# Substitutions in a minibinder against MraZ

Our target was the transcriptional regulator MraZ from Paracoccaceae: MIKRFRGEWTNKVDAKGRVSIPASFRRVLETCDPDWNESLFPSLVLVYGRKGSGCIEGYSIRSIQEVDDMISALPRYSKNREILERLLNSNSIQTQVDENGRIVLSSKLREMIGITGEALFAGMGEKFQIWNL

Our starting point was this 89-residue minibinder: SDEAERNYRRINGDISDFVEGAKENLAELKEAVKAGASPQEIARLAKIVGTLKFMLIFDMDVFGIEPGLLKKMRKLEKEAKAFLDKLAQ

The two are predicted to dock like this:
Amino acid sequence: MIKRFRGEWTNKVDAKGRVSIPASFRRVLETCDPDWNESLFPSLVLVYGRKGSGCIEGYSIRSIQEVDDMISALPRYSKNREILERLLNSNSIQTQVDENGRIVLSSKLREMIGITGEALFAGMGEKFQIWNL
Amino acid sequence: SDEAERNYRRINGDISDFVEGAKENLAELKEAVKAGASPQEIARLAKIVGTLKFMLIFDMDVFGIEPGLLKKMRKLEKEAKAFLDKLAQ
Repeated sequence: MIKRFRGEWTNKVDAKGRVSIPASFRRVLETCDPDWNESLFPSLVLVYGRKGSGCIEGYSIRSIQEVDDMISALPRYSKNREILERLLNSNSIQTQVDENGRIVLSSKLREMIGITGEALFAGMGEKFQIWNL
Repeated sequence: SDEAERNYRRINGDISDFVEGAKENLAELKEAVKAGASPQEIARLAKIVGTLKFMLIFDMDVFGIEPGLLKKMRKLEKEAKAFLDKLAQ
């Protein structure tokens, strides 16, 4: 069972912001999506921060659930939990791989990381990163 | 845009607040151990201090965290881990 993102790939980003997810990353997303089956497309969560950072991160549904579980282990009303929940909630978006193996990077996200034509996908184990080139 | 800059400052402010709160939590735990507090109270405080590692779940490059603040976070996490490991012995 493939559960880890490994390797690097460069893929073109089209004018509408569509970019292919590397095939091996798609297999991880499928494996780590409890609602996925062969008639569906896998979901993922993109995490982003600030303009000019140069990258955003992609998490499988399983990986982001593990993050949520760790945060939920904190006392419900603690300030530390509130801060972590705000960071995650304010800086992430769930999206889905389409029938052609692509995701759409919104114009906001493309401007944020500076992507105009190509994106580098880098596997980081439990997550991957998307960088401008 | 002004929105992106405000978000950057908010994120760094939130992280700075987290670090300061975490310093206080670690100090509370250390004082409770020194004072001979109940095992139940020490366990409660230790659980809170143990959450410092969760700050490192997120790639700080993605959020654009100030290098000085990142260094403080990592130093504090190492200090907290060392103390928690000693308590577990």

The site combined a largely hydrophobic helical surface of MraZ, including V67, M70, L84 and L87, with strand residues V47, E57 and Y59 and a loop around R50. The binder met it with its first two helices and the loop after the second.

Every structure and binding change here was computed, and none was measured. Each mutant was built on the best design so far, the reference, and compared with it.

## I57->Y/G64->Q

Binder I57, in helix 2, lay against target V67 and M70, while loop residue G64 grazed target R50. Against the reference, this mutant tied on predicted affinity. Tyrosine kept the packing and made a backbone hydrogen bond to target Y59; glutamine hydrogen-bonded to target R50 and the G52 backbone. Exposed hydrogen bonds compete with water, which may explain the lack of gain.

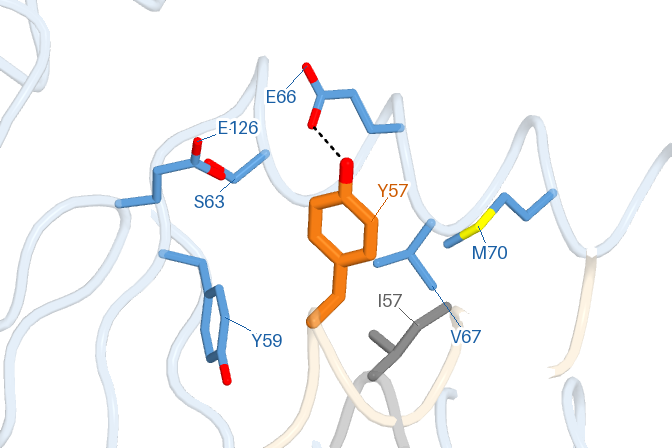
I57->Y near target Y59, V67 and M70, with the old side chain gray, the new one orange and target residues blue. Throughout, dashed lines are the polar contacts of just the one model drawn; only those that persist from model to model count as bonds in the text.

## V62->N

Binder V62, late in helix 2, touched target V47, Y48 and E57 and paired its backbone with G49 and R50. The predicted binding was equivalent. Asparagine hydrogen-bonded to the backbone of target C55 instead, apparently an even trade, and valine stayed.

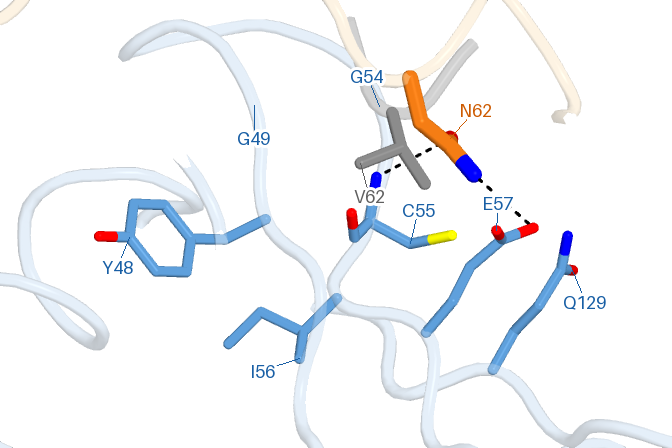
V62->N among target Y48, G49, C55 and E57.

## D14->N/M55->F

Binder D14, in helix 1, formed a salt bridge with target R86, and M55, in helix 2, brushed target L84. In the model, this mutant underperformed the reference. It had no reliable docked position. Either the lost charge or the bulky ring could have been responsible.

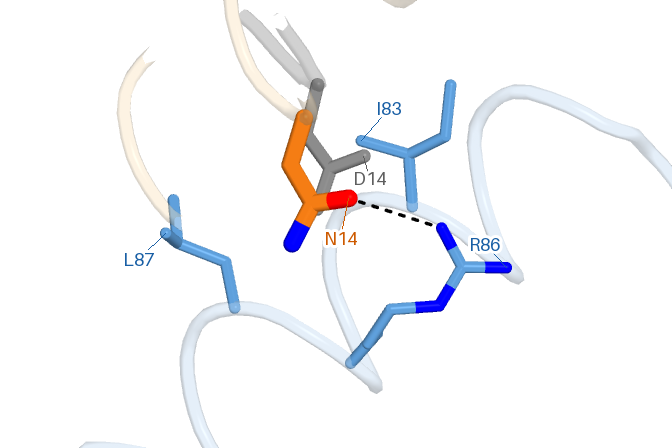
D14->N beside target I83, R86 and L87.

## D14->F/K47->M

Here the binder's salt-bridging D14 changed along with helix 2 residue K47, which only skimmed target A73. The mutant was expected to bind less tightly. Its placement was also uncertain. Phenylalanine cannot balance the charge of target R86, though the methionine may have contributed too.

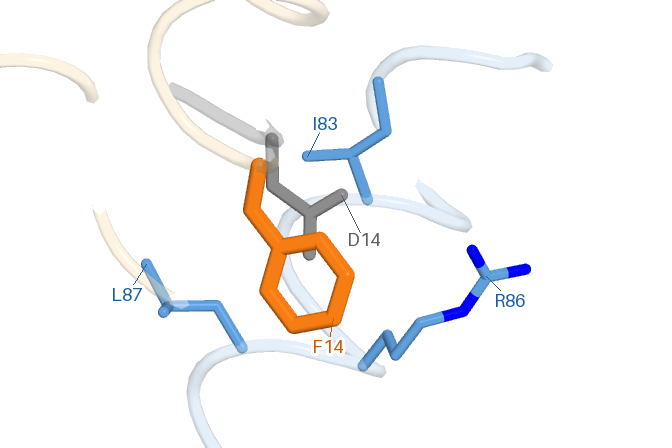
D14->F beside target I83, R86 and L87.

## K47->Q

Next, binder K47, at the edge of target A73, changed alone. The prediction pointed to no real change in affinity. Glutamine was just as marginal a contact, suggesting that the charge here mattered little.

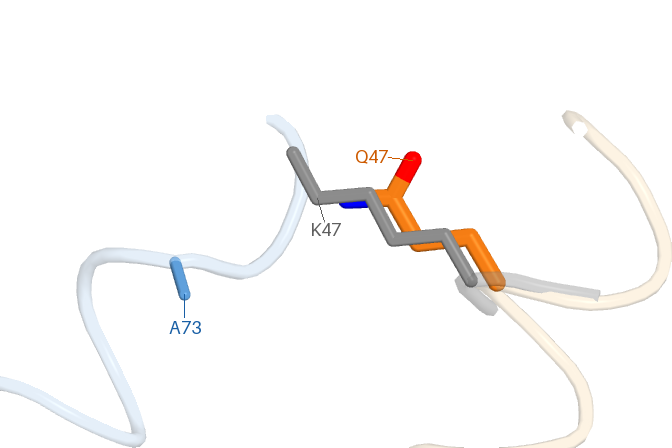
K47->Q next to target A73.

## F63->H

Binder F63, in the loop after helix 2, rested on target V47, Y48 and N91. Against the reference, histidine lost on predicted affinity. The model could not place this mutant with confidence. A smaller, more polar ring probably suited that partly hydrophobic spot less well.

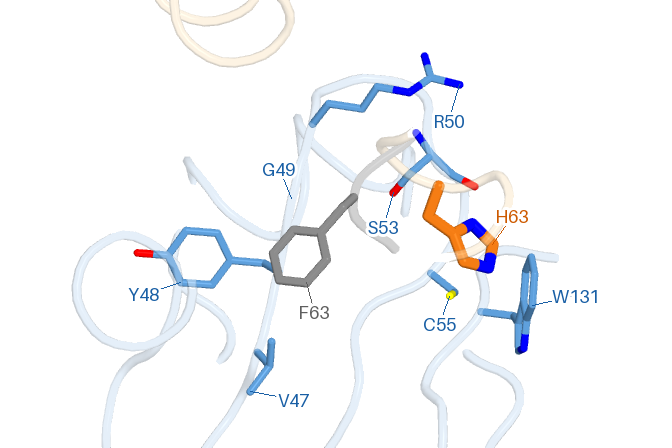
F63->H, laid onto the earlier design's pose, near target V47, Y48, G49 and R50.

## D14->S/F18->I

Both substitutions fell in binder helix 1, where D14 paired with target R86 and F18 covered target N80, I83 and L84. Computed binding was weaker. No dependable pose emerged. Every mutant lacking D14 had now lost, which implicated the salt bridge, but each carried a second change, here the loss of a broad aromatic face.

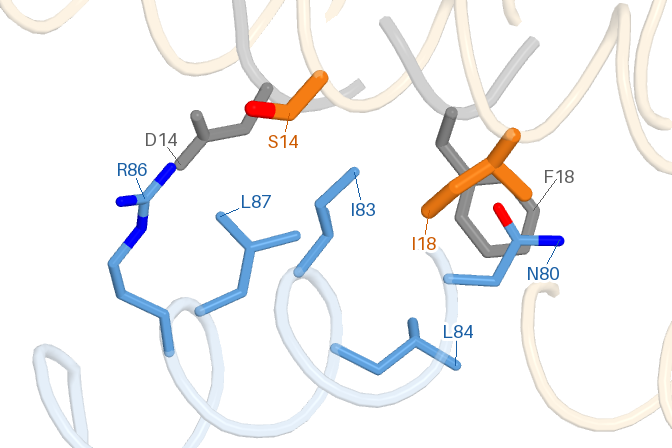
F18->I and D14->S facing target N80, I83, L84, R86 and L87.

## T51->I

Binder T51, in helix 2, touched target L74. In the model, this mutant far outperformed the reference and replaced it. Isoleucine spanned target M70, A73 and L74, and trading a hydroxyl for more hydrocarbon likely suited that nonpolar patch. The surroundings shifted too: binder L52 reached target L74 and N80, and binder N25 hydrogen-bonded to N80, while binder F54, I57 and F58 gave up some packing.

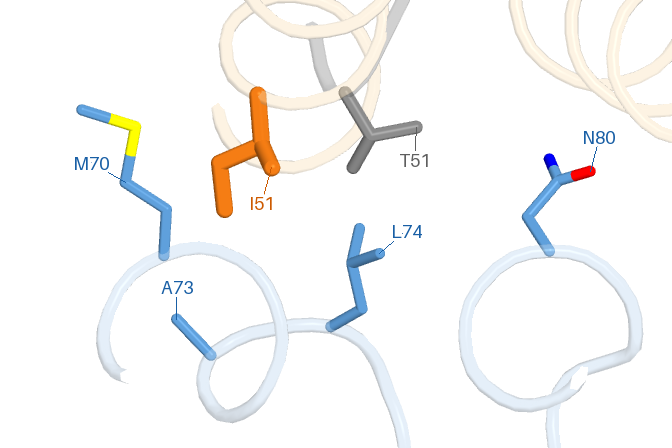
T51->I against target M70, A73, L74 and N80.

## G64->Y

With I51 in place, binder G64 still made only glancing contact with target R50. With tyrosine, the binder was expected to bind just as tightly. The ring lay on target R50 and S53, but covering a polar loop apparently offered little.

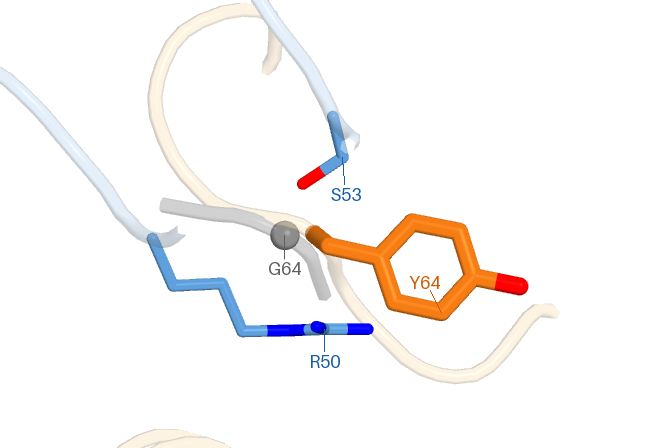
G64->Y beside target R50 and S53.

## F63->E

In this reference, binder F63 leaned on target N91. The prediction for glutamate signalled a loss of affinity. It merely brushed target K51, G52 and S53. Taken with the histidine result, this suggested that the position needed a hydrophobic side chain.

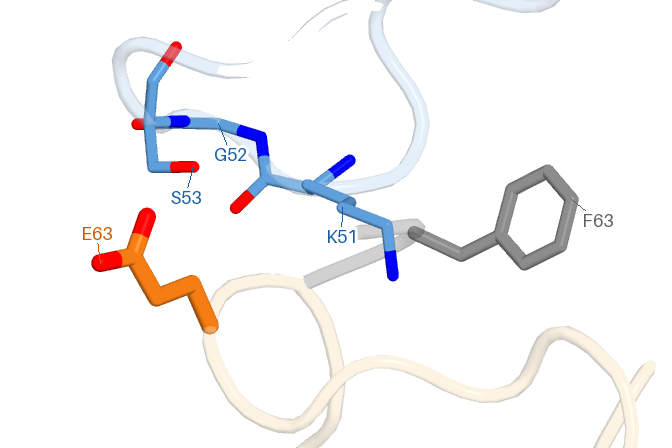
F63->E near target K51, G52 and S53, with the old binder laid onto the new pose.

## F58->H

Binder F58, in helix 2, sat against target Y59 and V67. The histidine mutant tied the reference on predicted affinity. Histidine held no lasting target contact, but binder M55 picked up target M70, perhaps compensating. Phenylalanine stayed.

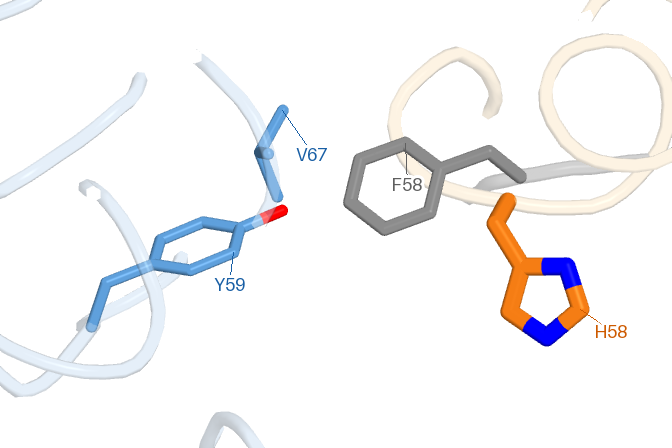
F58->H near target Y59 and V67.

## G64->A

This substitution added a methyl group to binder G64, on the fringe of target R50. Modelled binding was equivalent. Alanine only grazed target G52. The hydrogen bond from binder N25 to target N80 vanished, as it had with F58->H, so it was probably dispensable.

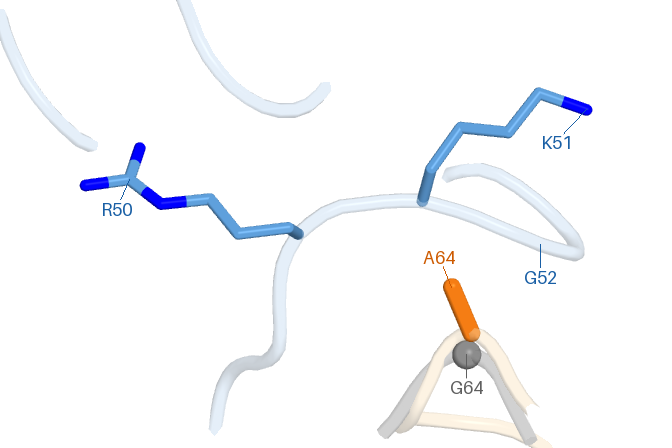
G64->A by target R50, K51 and G52.

## D61->K

Binder D61, in helix 2, had no persistent target partner. With the charge reversed, the modelled binder performed like the reference. Lysine lightly touched target S53 and Q129, likely too loosely for its charge to count.

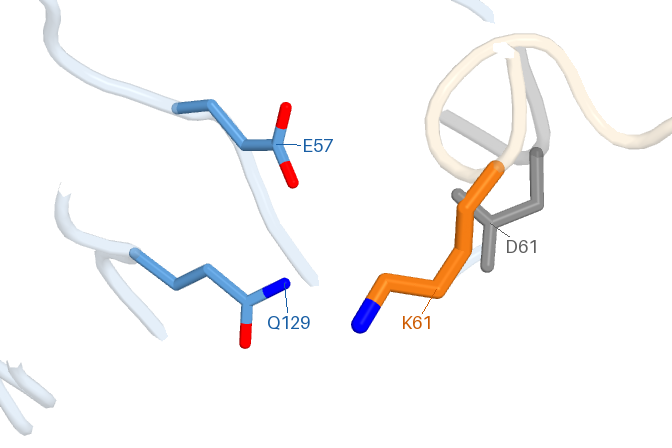
D61->K near target E57 and Q129.

## Y8->N/D59->L

Binder Y8, in helix 1, by now had no stable target contact. Binder D59, in helix 2, formed a salt bridge with target K127 but sat close to the like-charged target E57. This mutant was expected to bind far more tightly, and it became the reference.

Asparagine met target R50 and hydrogen-bonded to the K51 backbone. Leucine packed against target L84, while binder M55 gained target V67 and binder F58 regained target L88. Swapping a repelled carboxylate for hydrophobic packing plausibly outweighed the lost salt bridge, but neither substitution was tried alone, so the credit belonged to the pair.

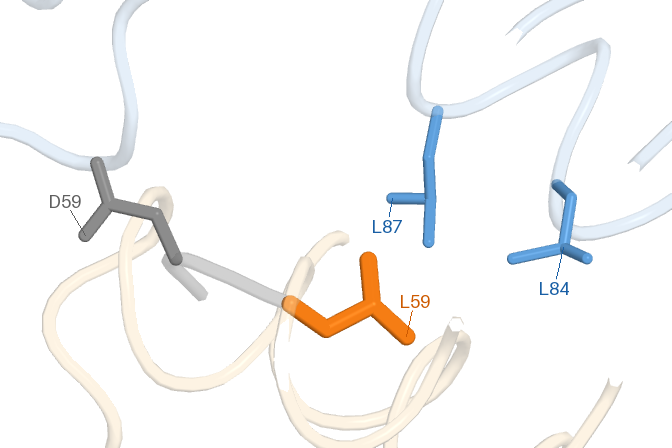
D59->L near target L84 and L87, with the old binder laid onto the new pose.

## D17->A

Binder D17, in helix 1, skirted target N80 and I83. The prediction indicated no effect on affinity. Alanine kept the same faint contacts, so this acid seemed to contribute little, and the reference stood.

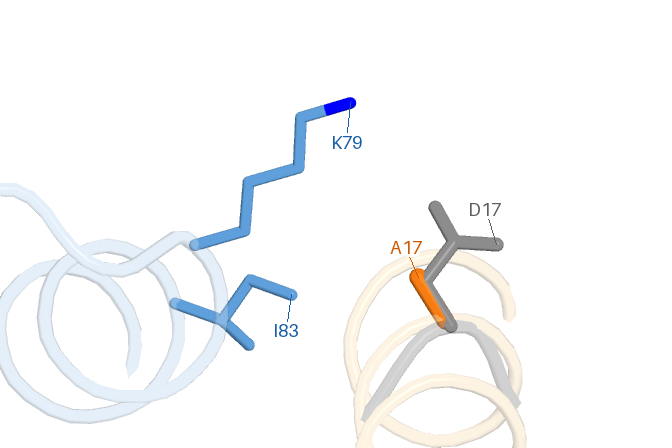
D17->A near target K79 and I83.

## V62->N

In the reference carrying N8, I51 and L59, binder V62 rested on target V47. Against that reference, asparagine won on predicted affinity and was carried forward. It kept target V47 and added both packing and a hydrogen bond with target Y59. Meanwhile, binder N7 and N8 settled against target K51, and binder I11 against target L87.

The same substitution had tied earlier, when it reached the backbone of target C55. The intervening changes had probably positioned the amide for a more useful partner.

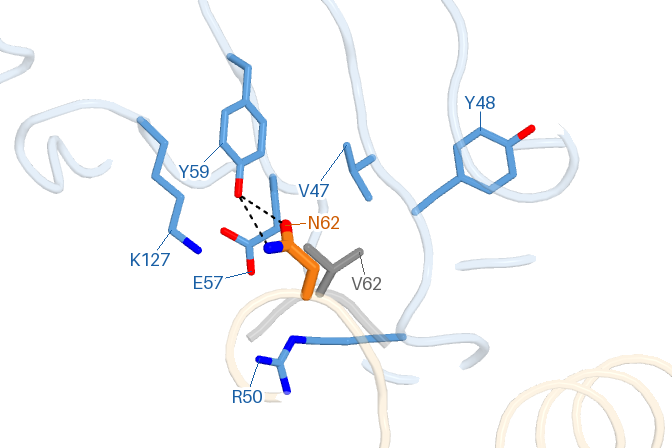
V62->N among target V47, R50, E57 and Y59.

## A4->H

Binder A4, early in helix 1, touched target K51. Predicted binding with histidine was equivalent, so alanine stayed. The ring added packing on target G52 and M112 and hydrogen bonds to the backbone of target E111 and M112. These extra contacts did not explain the tie.

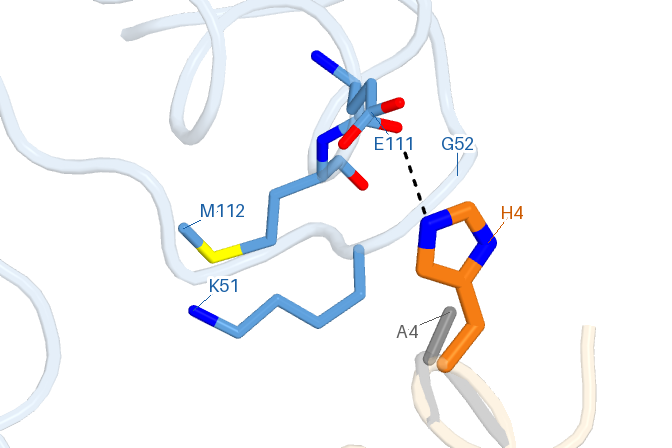
A4->H among target K51, G52, E111 and M112.

## K47->R/F58->L

Binder K47 still skimmed target A73, while binder F58 now lay across target Y59, V67 and L88. In the model, the mutant underperformed the reference. Arginine remained peripheral, leucine kept only target V67, and binder F54 and M55 both lost that residue. Thinner packing was a plausible cause, though the substitutions were not separated, and histidine had been tolerated at 58 in an earlier background.

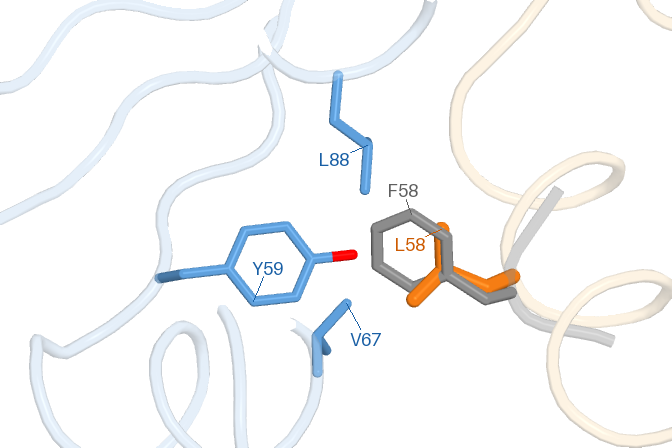
F58->L facing target Y59, V67 and L88.

## N7->E/G68->E

Binder N7, in helix 1, lay against target K51, and G68, in helix 3, had no regular target contact. The mutant was expected to bind just as tightly, and the reference was kept. Binder E7 added a salt bridge to target K51, while E68 found no steady partner. An exposed ion pair may barely have repaid the cost of shedding water.

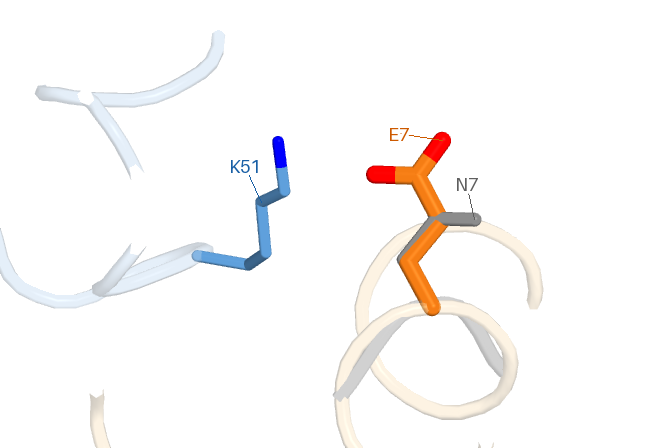
N7->E beside target K51.

## The final design

The best design carried Y8->N/T51->I/D59->L/V62->N: SDEAERNNRRINGDISDFVEGAKENLAELKEAVKAGASPQEIARLAKIVGILKFMLIFLMDNFGIEPGLLKKMRKLEKEAKAFLDKLAQ

It was predicted to bind far better than the start, with a confidently modelled interface.

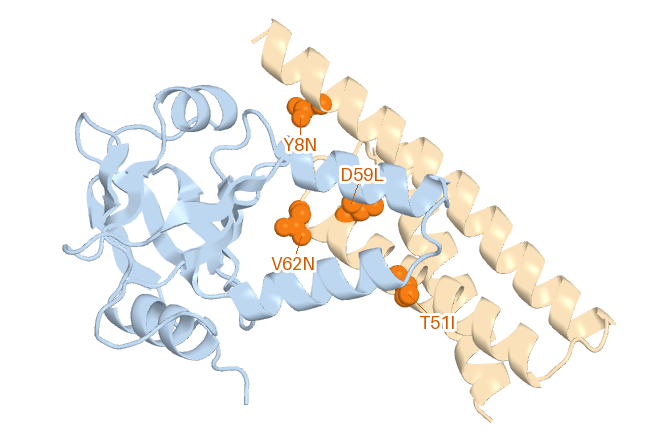
The whole final complex, with the target pale blue, the binder pale orange and side chains that differ from the start as orange spheres.

## What this target wanted from a binder

The predictions favored a hydrophobic face on binder helix 2. The clearest case was isoleucine at 51, covering target M70, A73 and L74. Binder L52, F54, M55, F58 and L59 extended that face across target L74, V67, L84 and L88. Leucine at 59, in place of an acid near target E57, was favored together with N8, which hydrogen-bonded to the target K51 backbone.

Around that core, the predictions favored phenylalanine at binder 63 and, once the other substitutions were present, asparagine at 62, bonded to target Y59. They also supported keeping binder D14 opposite target R86 and F18 over target I83 and L84, though only through double mutants.

The changes to avoid were polar or charged residues at binder 63 and, less certainly, removing the acid at 14 or shrinking 18 or 58 to an aliphatic side chain. At binder 4, 7, 17, 47, 61 and 64, no substitution brought a predicted gain, even when it added hydrogen bonds or a salt bridge.